# Editing a minibinder against a RelE/StbE family toxin

The target is an addiction module toxin of the RelE/StbE family, from the Terrabacteria group.

Target sequence: MKVVWNNRFKRAFKKLIKKNHELQNKITTVLILLSEDPFTPSLKSHKLTGNLSELWSCSVSYDCRIIFTFSQDKNSEESLIILVDIGSHDEVY

Starting binder sequence: QNIEEEFEAFFEELENPDSPDLEAVLERLERAFDEFQDEFFAKIENDEFDDDNEMNEFFDMLLRMFKIYRRLKRRYYARLEARQ

Structure prediction before any mutation:
């Protein structure tokens, strides 16, 4: 699956890695796993409750999650993962 | 920069089932991946990508390099097991 960064994710990512340079490798590993299989057990992916428009959450670390959604590129019919947000439980929920 | 040349060389090595020094290839690929990853994150932090297409293409290249690394690593360990 192709992984696409939206502007909200990019901004949240920049803030996060300025404070937590150590997270860069963990985030890269999670993004690779998402591109291969978003339901890899270690990701603990789950759909968000409360009708948050088909958003999903996966784990990067104890207090760091990525919010994403599924989409499809109509031109290529390729499945897409849209990265929407990243941060702590309080920041993304 | 030599990103395309390094990627092409690693891809050619993936097509070579009898690489004579697969361990050295893996070490080079690991270093190249770490360097590209550091560059990607630095460019994100400093707003150095010209547009979203350039950023997404760079990130796609990182993902492809990692996939090549895993395939070569599996081949390397398969050779080690065959020697037992």
């Amino acid at each position: 699956m192709k992984v696409v960064w939206n502007n909200r994710f990019k901004r949240a990512f920049k803030k996060l890695i300025k404070k937590n340079h150590e997270l860069q490798n963990k985030i890269t590993t999670v993004l690779i796993l998402l591109s291969e299989d978003p339901f890899t057990p270690s990701l603990k992916s789950h759909k968000l409750t409360g009708n948050l428009s088909e958003l999903w959450s996966c784990s990067v670390s104890y207090d760091c999650r990525i919010i994403f959604t599924f989409s499809q590129d109509k031109n290529s019919e390729e499945s897409l993962i849209i990265l929407v947000d990243i941060g702590s439980h309080d920041e993304v929920y | 920069q030599n990103i395309e040349e390094e990627f092409e060389a690693f891809f050619e090595e993936l097509e070579n089932p009898d690489s004579p020094d697969l361990e050295a290839v893996l070490e080079r690929l690991e270093r190249a991946f770490d360097e590209f990853q550091d560059e990607f994150f630095a460019k994100i932090e400093n707003d150095e990508f010209d547009d979203d297409n350039e950023m997404n293409e760079f990130f796609d290249m990182l993902l492809r390099m990692f996939k090549i690394y895993r395939r070569l690593k599996r081949r390397y360990y398969a050779r080690l097991e065959a020697r037992q």

All structures and binding outcomes here are computed predictions, and none comes from an experiment.

## Phe40 to Ala, Asp52 to Ser

Q: What happens when the starting binder, the first incumbent, takes Phe40 to Ala and Asp52 to Ser?

A: Predicted binding is about the same, so the incumbent stays. Ala40 loses the ring's contact with target Trp5, and Ser52 gives up a salt bridge to target Lys10, only grazing target Asn7. Neither lost contact appears essential here.

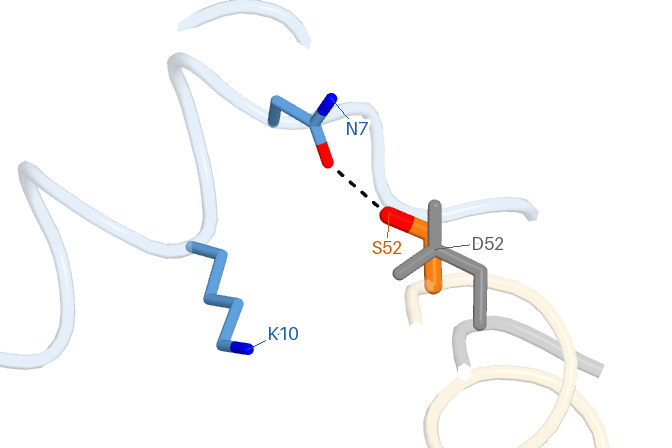
Asp52 to Ser, with the old side chain gray, the new one orange, and target Asn7 and Lys10 blue. Throughout, dashed lines are the polar contacts of just the one model drawn; the text follows the consensus of the predictions, so the two can differ.

## Phe33 to Leu, Leu63 to Gln

Q: How does a design with Phe33 to Leu and Leu63 to Gln fare?

A: It is predicted to bind more weakly and is dropped. In the incumbent, Phe33 skims target Thr28 and Leu63 rests against target Ile32. The new design cannot be placed reliably. A polar amide may suit that isoleucine poorly, but either edit could be responsible.

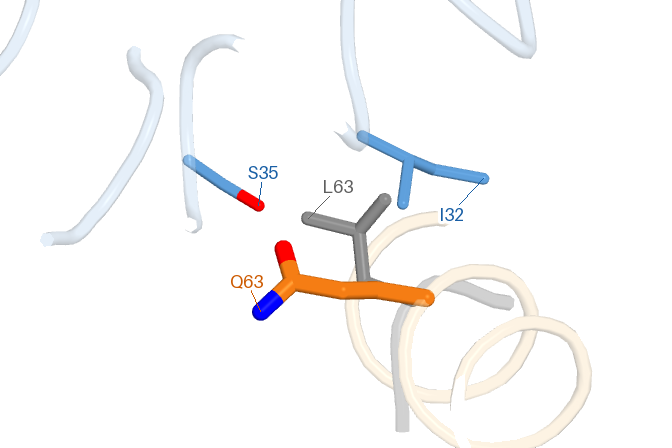
Leu63 to Gln, with target Ile32 and Ser35.

## Gln37 to Asn, Phe41 to Val

Q: What comes of Gln37 to Asn and Phe41 to Val in the binder's second helix?

A: Predicted binding holds level, and neither edit is kept. Both shorter side chains reach the same partners: Asn37 hydrogen-bonds to target Asn25 and Thr28, and Val41 meets target Phe13 and Gln24. Elsewhere, binder Asp38 gains a hydrogen bond to target Gln24, while binder Asn56 loses one to the backbone of target Trp5.

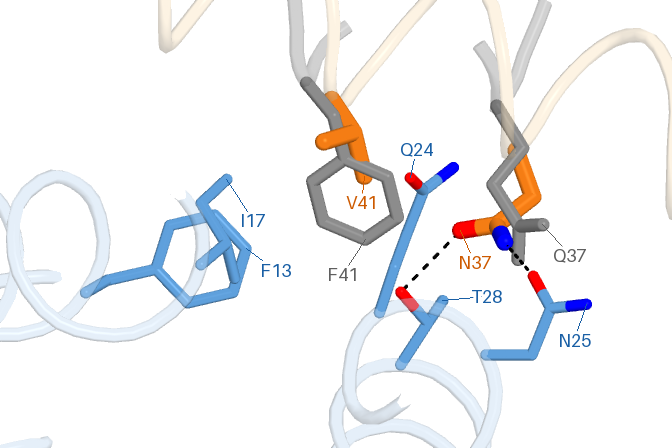
Phe41 to Val and Gln37 to Asn, with target Phe13, Ile17, Gln24, Asn25 and Thr28.

## Ile44 to Met, Asp47 to Tyr, Met55 to Phe, Asn56 to Trp

Q: What is the effect of Ile44 to Met, Asp47 to Tyr, Met55 to Phe and Asn56 to Trp?

A: Together they are expected to hurt, and the incumbent stands. The original residues contact target Trp5, Lys10, Phe13 and Lys14, with binder Asp47 supplying a salt bridge and Asn56 a hydrogen bond to the target's backbone. Three new aromatic side chains may crowd this patch, though no dependable model of the complex emerges to show it.

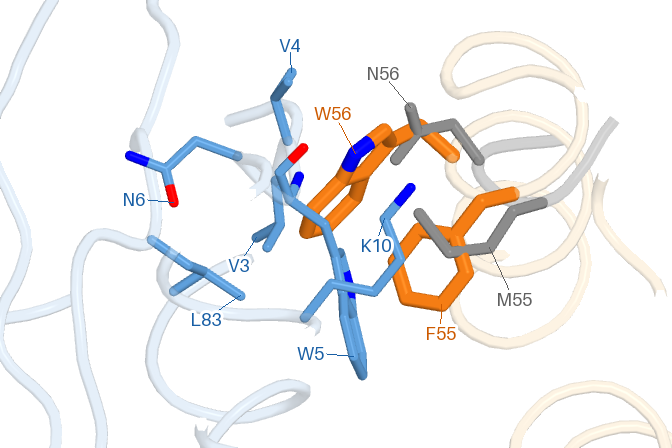
Asn56 to Trp and Met55 to Phe, overlaid on the incumbent's pose, with target residues including Val3, Trp5 and Lys10.

## Phe66 to Leu, Arg70 to Tyr

Q: How does the binder respond to Phe66 to Leu and Arg70 to Tyr in its third helix?

A: Predicted binding is weaker, so both edits are discarded. The incumbent's Phe66 lies against target Ile32, and its Arg70 forms a salt bridge with target Glu36. Tyrosine cannot replace that positive charge, a plausible cost, but the new binding arrangement is uncertain and the edits are not tested separately.

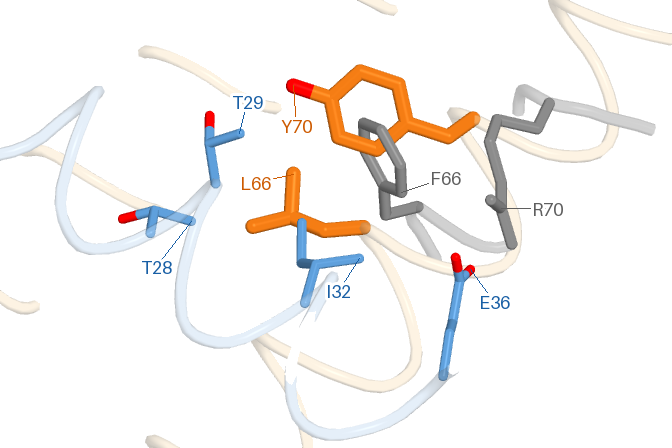
Phe66 to Leu and Arg70 to Tyr, with target Thr28, Thr29, Ile32 and Glu36.

## Gln37 to Asn, Glu57 to Ala

Q: What if Gln37 to Asn is paired with Glu57 to Ala?

A: Predicted binding hardly moves, and the incumbent remains. Asn37 again preserves the hydrogen bonds to target Asn25 and Thr28, suggesting that either amide serves. Binder position 57 has no lasting contact with the target before or after.

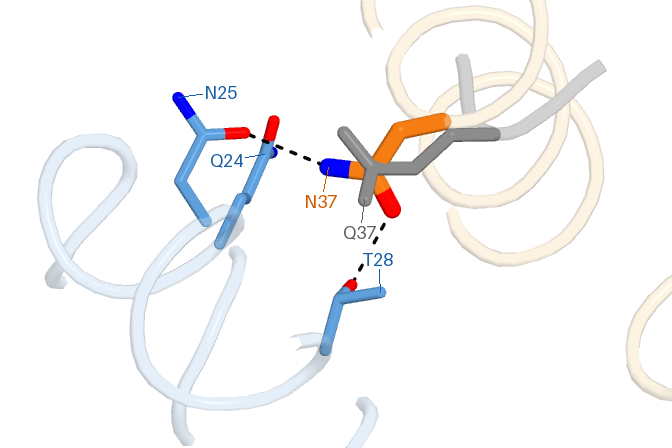
Gln37 to Asn, with target Gln24, Asn25 and Thr28.

## Met55 to Leu, Phe66 to His

Q: Where do Met55 to Leu and Phe66 to His leave the design?

A: It is predicted to bind more tightly and becomes the incumbent. Leu55 keeps the contacts with target Trp5 and Lys10, and His66 stays against target Ile32. Binder Ile44 and Asn56 now also lean on target Trp5, although the salt bridge from binder Asp52 is lost. A snugger fit around the tryptophan may explain the gain, which cannot be assigned to either edit alone.

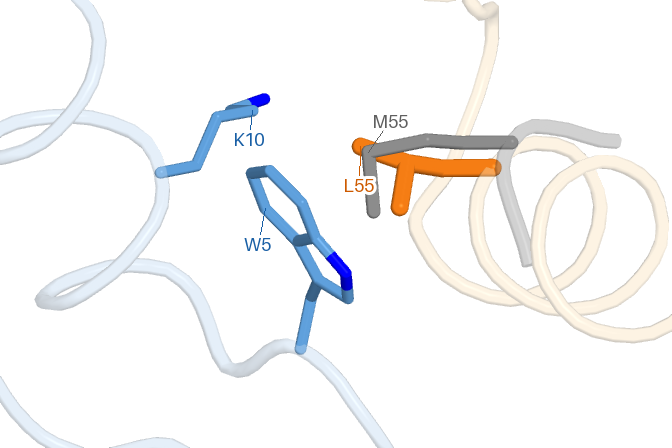
Met55 to Leu, with target Trp5 and Lys10.

## Ile44 to Leu, Leu63 to Ala

Q: What follows from Ile44 to Leu and Leu63 to Ala?

A: Predicted binding is stronger, and both edits carry forward. Leu44 retains target Phe13 and Lys14 but leaves Trp5, while Ala63 retains target Ile32 but leaves Val3. Binder Phe33 now reaches target Ile32, binder Asp38 hydrogen-bonds to target Gln24, and binder Asp52 regains its salt bridge to target Lys10. Binder positions 55 and 56 lose some contacts, so the benefit may come from the helices settling differently.

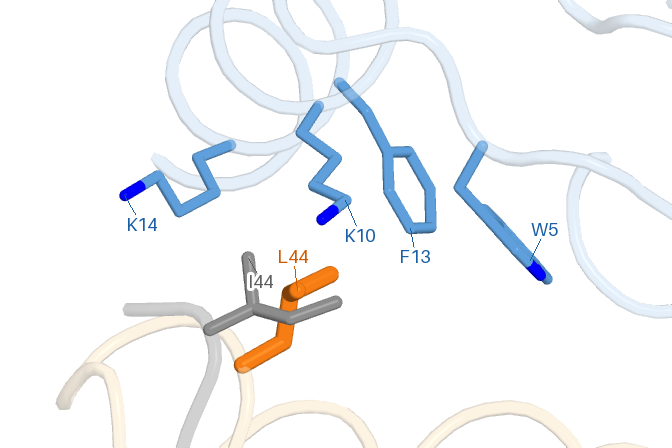
Ile44 to Leu, with target Trp5, Lys10, Phe13 and Lys14.

## Gln37 to Asn, Phe41 to Val

Q: What do Gln37 to Asn and Phe41 to Val do on this incumbent?

A: Here the pair is expected to help, and it is adopted. Asn37 keeps the hydrogen bond to target Thr28 and adds others to target Asn25 and the backbone of Gln24. Val41 holds target Phe13 and Gln24 but loses Ile17, and binder Asp34 gains a hydrogen bond to target Asn25. The same pair is neutral in the starting binder, so its value appears to depend on the intervening edits.

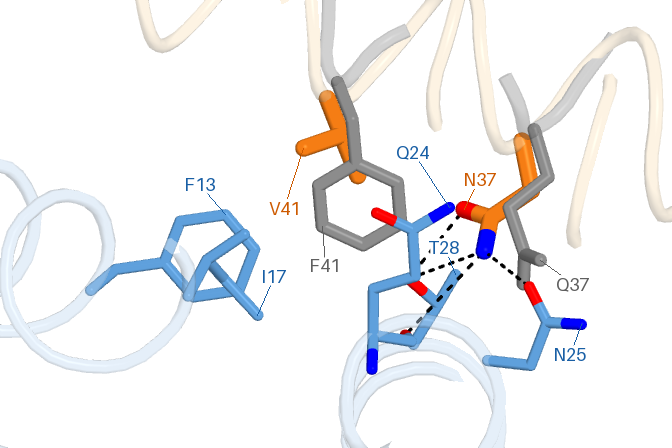
Gln37 to Asn and Phe41 to Val, with target Phe13, Ile17, Gln24, Asn25 and Thr28.

## Val25 to Ala, Asp34 to Ser, Asp38 to Gly, Phe40 to Met

Q: How do Val25 to Ala, Asp34 to Ser, Asp38 to Gly and Phe40 to Met affect the binder?

A: This design is predicted to bind more tightly and takes over as incumbent. Ser34 keeps the hydrogen bond to target Asn25, Gly38 loses the one to target Gln24, and Met40 leaves target Trp5 to brush Thr28. Binder position 25 stays out of contact. Elsewhere, binder Phe33, Asp52 and Phe59 gain contacts with target Thr28, Trp5 and Val3, respectively. These may matter, since the edited residues' own contacts do not explain the gain.

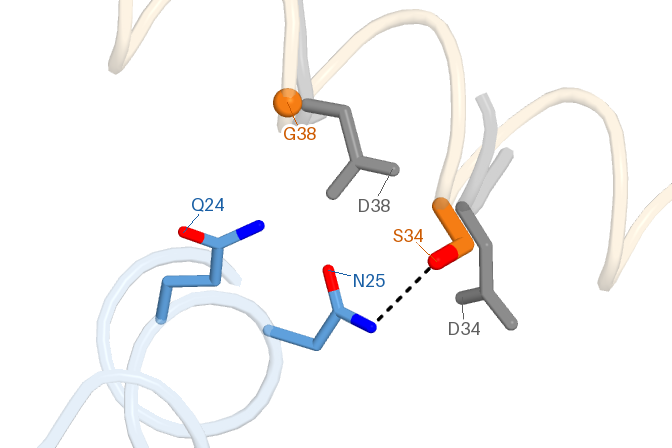
Asp34 to Ser and Asp38 to Gly, with target Gln24 and Asn25.

## Leu62 to Phe, Ala63 to Arg

Q: What results from Leu62 to Phe and Ala63 to Arg?

A: Predicted binding is far weaker, and the design is rejected. Phe62 keeps target Thr28 and extends to target Ile32, where Arg63 also lies in place of alanine. Binder Asn56 loses its hydrogen bonds to target Val3 and Trp5. Added bulk and charge at a hydrophobic spot may shift the third helix away from the target's strand.

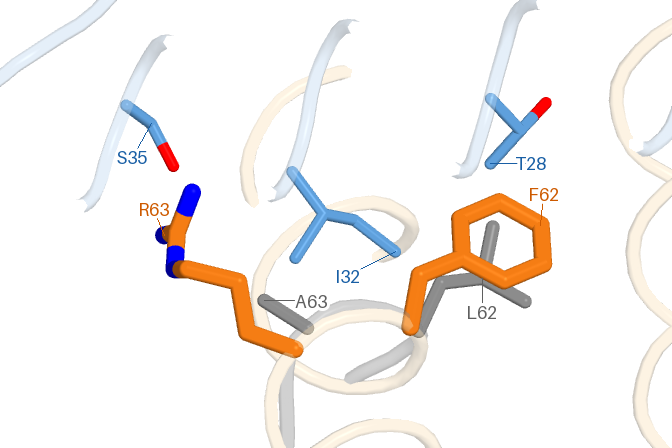
Leu62 to Phe and Ala63 to Arg, with target Thr28, Ile32 and Ser35.

## Glu45 to Ile, Asp51 to Ser

Q: How does a design with Glu45 to Ile and Asp51 to Ser compare?

A: It is expected to bind about as well as the incumbent, which stays. Glu45 only skirts target Lys14 and Ile17, whereas Ile45 sits against target Phe13 and Lys14, with a backbone hydrogen bond to the latter. Binder loop position 51 remains out of contact. Binder Asp52 loses touch with target Trp5, perhaps offsetting the additions.

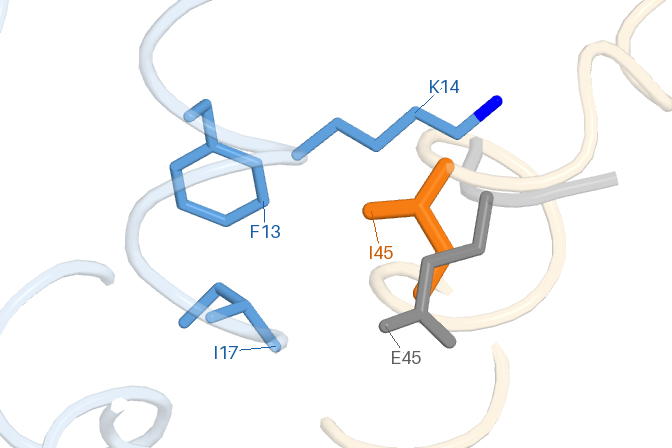
Glu45 to Ile, with target Phe13, Lys14 and Ile17.

## Glu57 to Ala, Ala82 to Lys

Q: What happens with Glu57 to Ala and Ala82 to Lys?

A: Predicted binding is essentially unchanged, and neither edit is retained. These positions in the binder's third helix make no persistent contact with the target in either form, which probably explains their tolerance of altered charge.

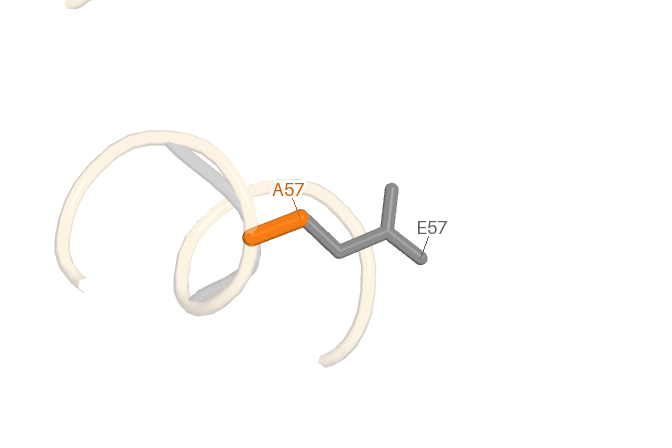
Glu57 to Ala, with no target residue near enough to draw.

## Asn37 to Ser, Ala63 to Glu

Q: What is the outcome of Asn37 to Ser with Ala63 to Glu?

A: The design is predicted to bind more weakly, so the incumbent holds. Ser37 still hydrogen-bonds to target Thr28, but no longer to Asn25 or the Gln24 backbone. Glu63 maintains contact with target Ile32 while bringing a negative charge close to target Glu36. Lost hydrogen bonds and repulsion could both contribute.

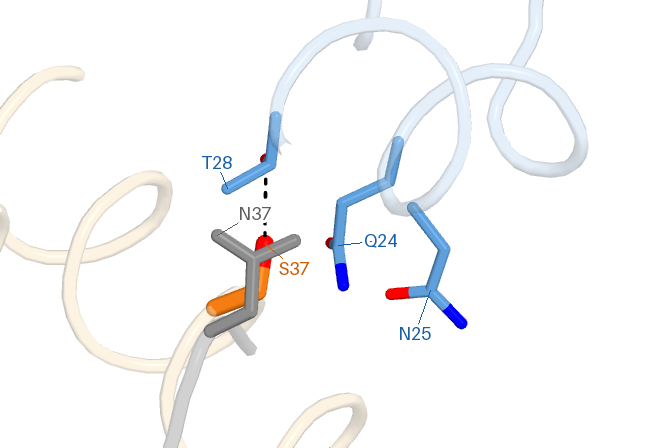
Asn37 to Ser, with target Gln24, Asn25 and Thr28.

## Asn37 to Glu, Asp52 to Asn, Leu55 to Thr, Lys67 to Pro

Q: How does the binder take Asn37 to Glu, Asp52 to Asn, Leu55 to Thr and Lys67 to Pro?

A: These edits are expected to hurt greatly, and none is kept. Of its hydrogen-bond partners, position 37 retains only target Thr28. Asn52 trades the salt bridge with target Lys10 for a hydrogen bond, and Thr55 puts a polar side chain against target Trp5. Pro67 nearly loses contact with target Glu36 and, lacking a backbone NH, may distort the helix. Each edit's share is unknown.

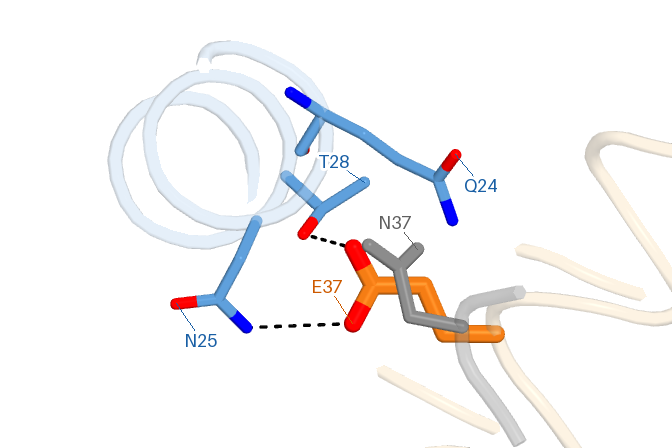
Asn37 to Glu, with target Gln24, Asn25 and Thr28.

## Gly38 to Glu, Lys67 to Arg

Q: What do Gly38 to Glu and Lys67 to Arg bring?

A: Predicted binding stays much the same, leaving the incumbent in place. Like glycine, Glu38 makes only glancing contact with target Gln24. Arg67 engages target Glu36 less than lysine does, but preserves the positive charge, which may be enough.

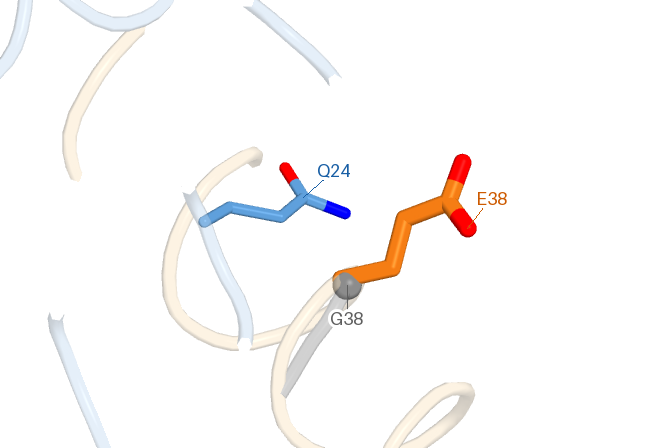
Gly38 to Glu, with target Gln24.

## The overall best design

The best design carries Val25 to Ala, Asp34 to Ser, Gln37 to Asn, Asp38 to Gly, Phe40 to Met, Phe41 to Val, Ile44 to Leu, Met55 to Leu, Leu63 to Ala and Phe66 to His. It is predicted to bind far more tightly than the starting binder, through a confidently modelled interface.

Final sequence: QNIEEEFEAFFEELENPDSPDLEAALERLERAFSEFNGEMVAKLENDEFDDDNELNEFFDMLARMHKIYRRLKRRYYARLEARQ

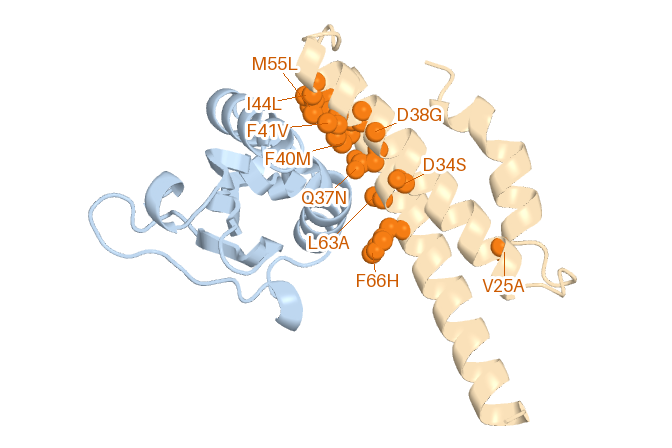
The final complex, with the target pale blue, the binder pale orange and side chains that differ from the start as orange spheres.

## What this target wants from a binder

The predictions favor hydrophobic cover over the target's strand and helices, although edits made in groups leave individual preferences tentative. Binder Leu55 and Phe59 cover target Trp5, and the modest aliphatic side chains of binder Val41 and Leu44 meet target Phe13. Target Ile32 is surrounded by rings at binder positions 33, 59 and 66 and a small alanine at 63.

For polar contacts, they favor an amide at binder position 37, here asparagine, facing target Gln24, Asn25 and Thr28, with binder Ser34 also bonding to Asn25. Binder Asn56 hydrogen-bonds to the target's strand. Opposite charges complete the fit: binder Asp47 and Asp52 pair with target Lys14 and Lys10, and binder Lys67 and Arg70 face target Glu36.

The predictions disfavor binder combinations with a long polar or charged residue at 63, serine or glutamate at 37, large aromatics at 55 and 56, proline at 67, or loss of the positive charge at 70.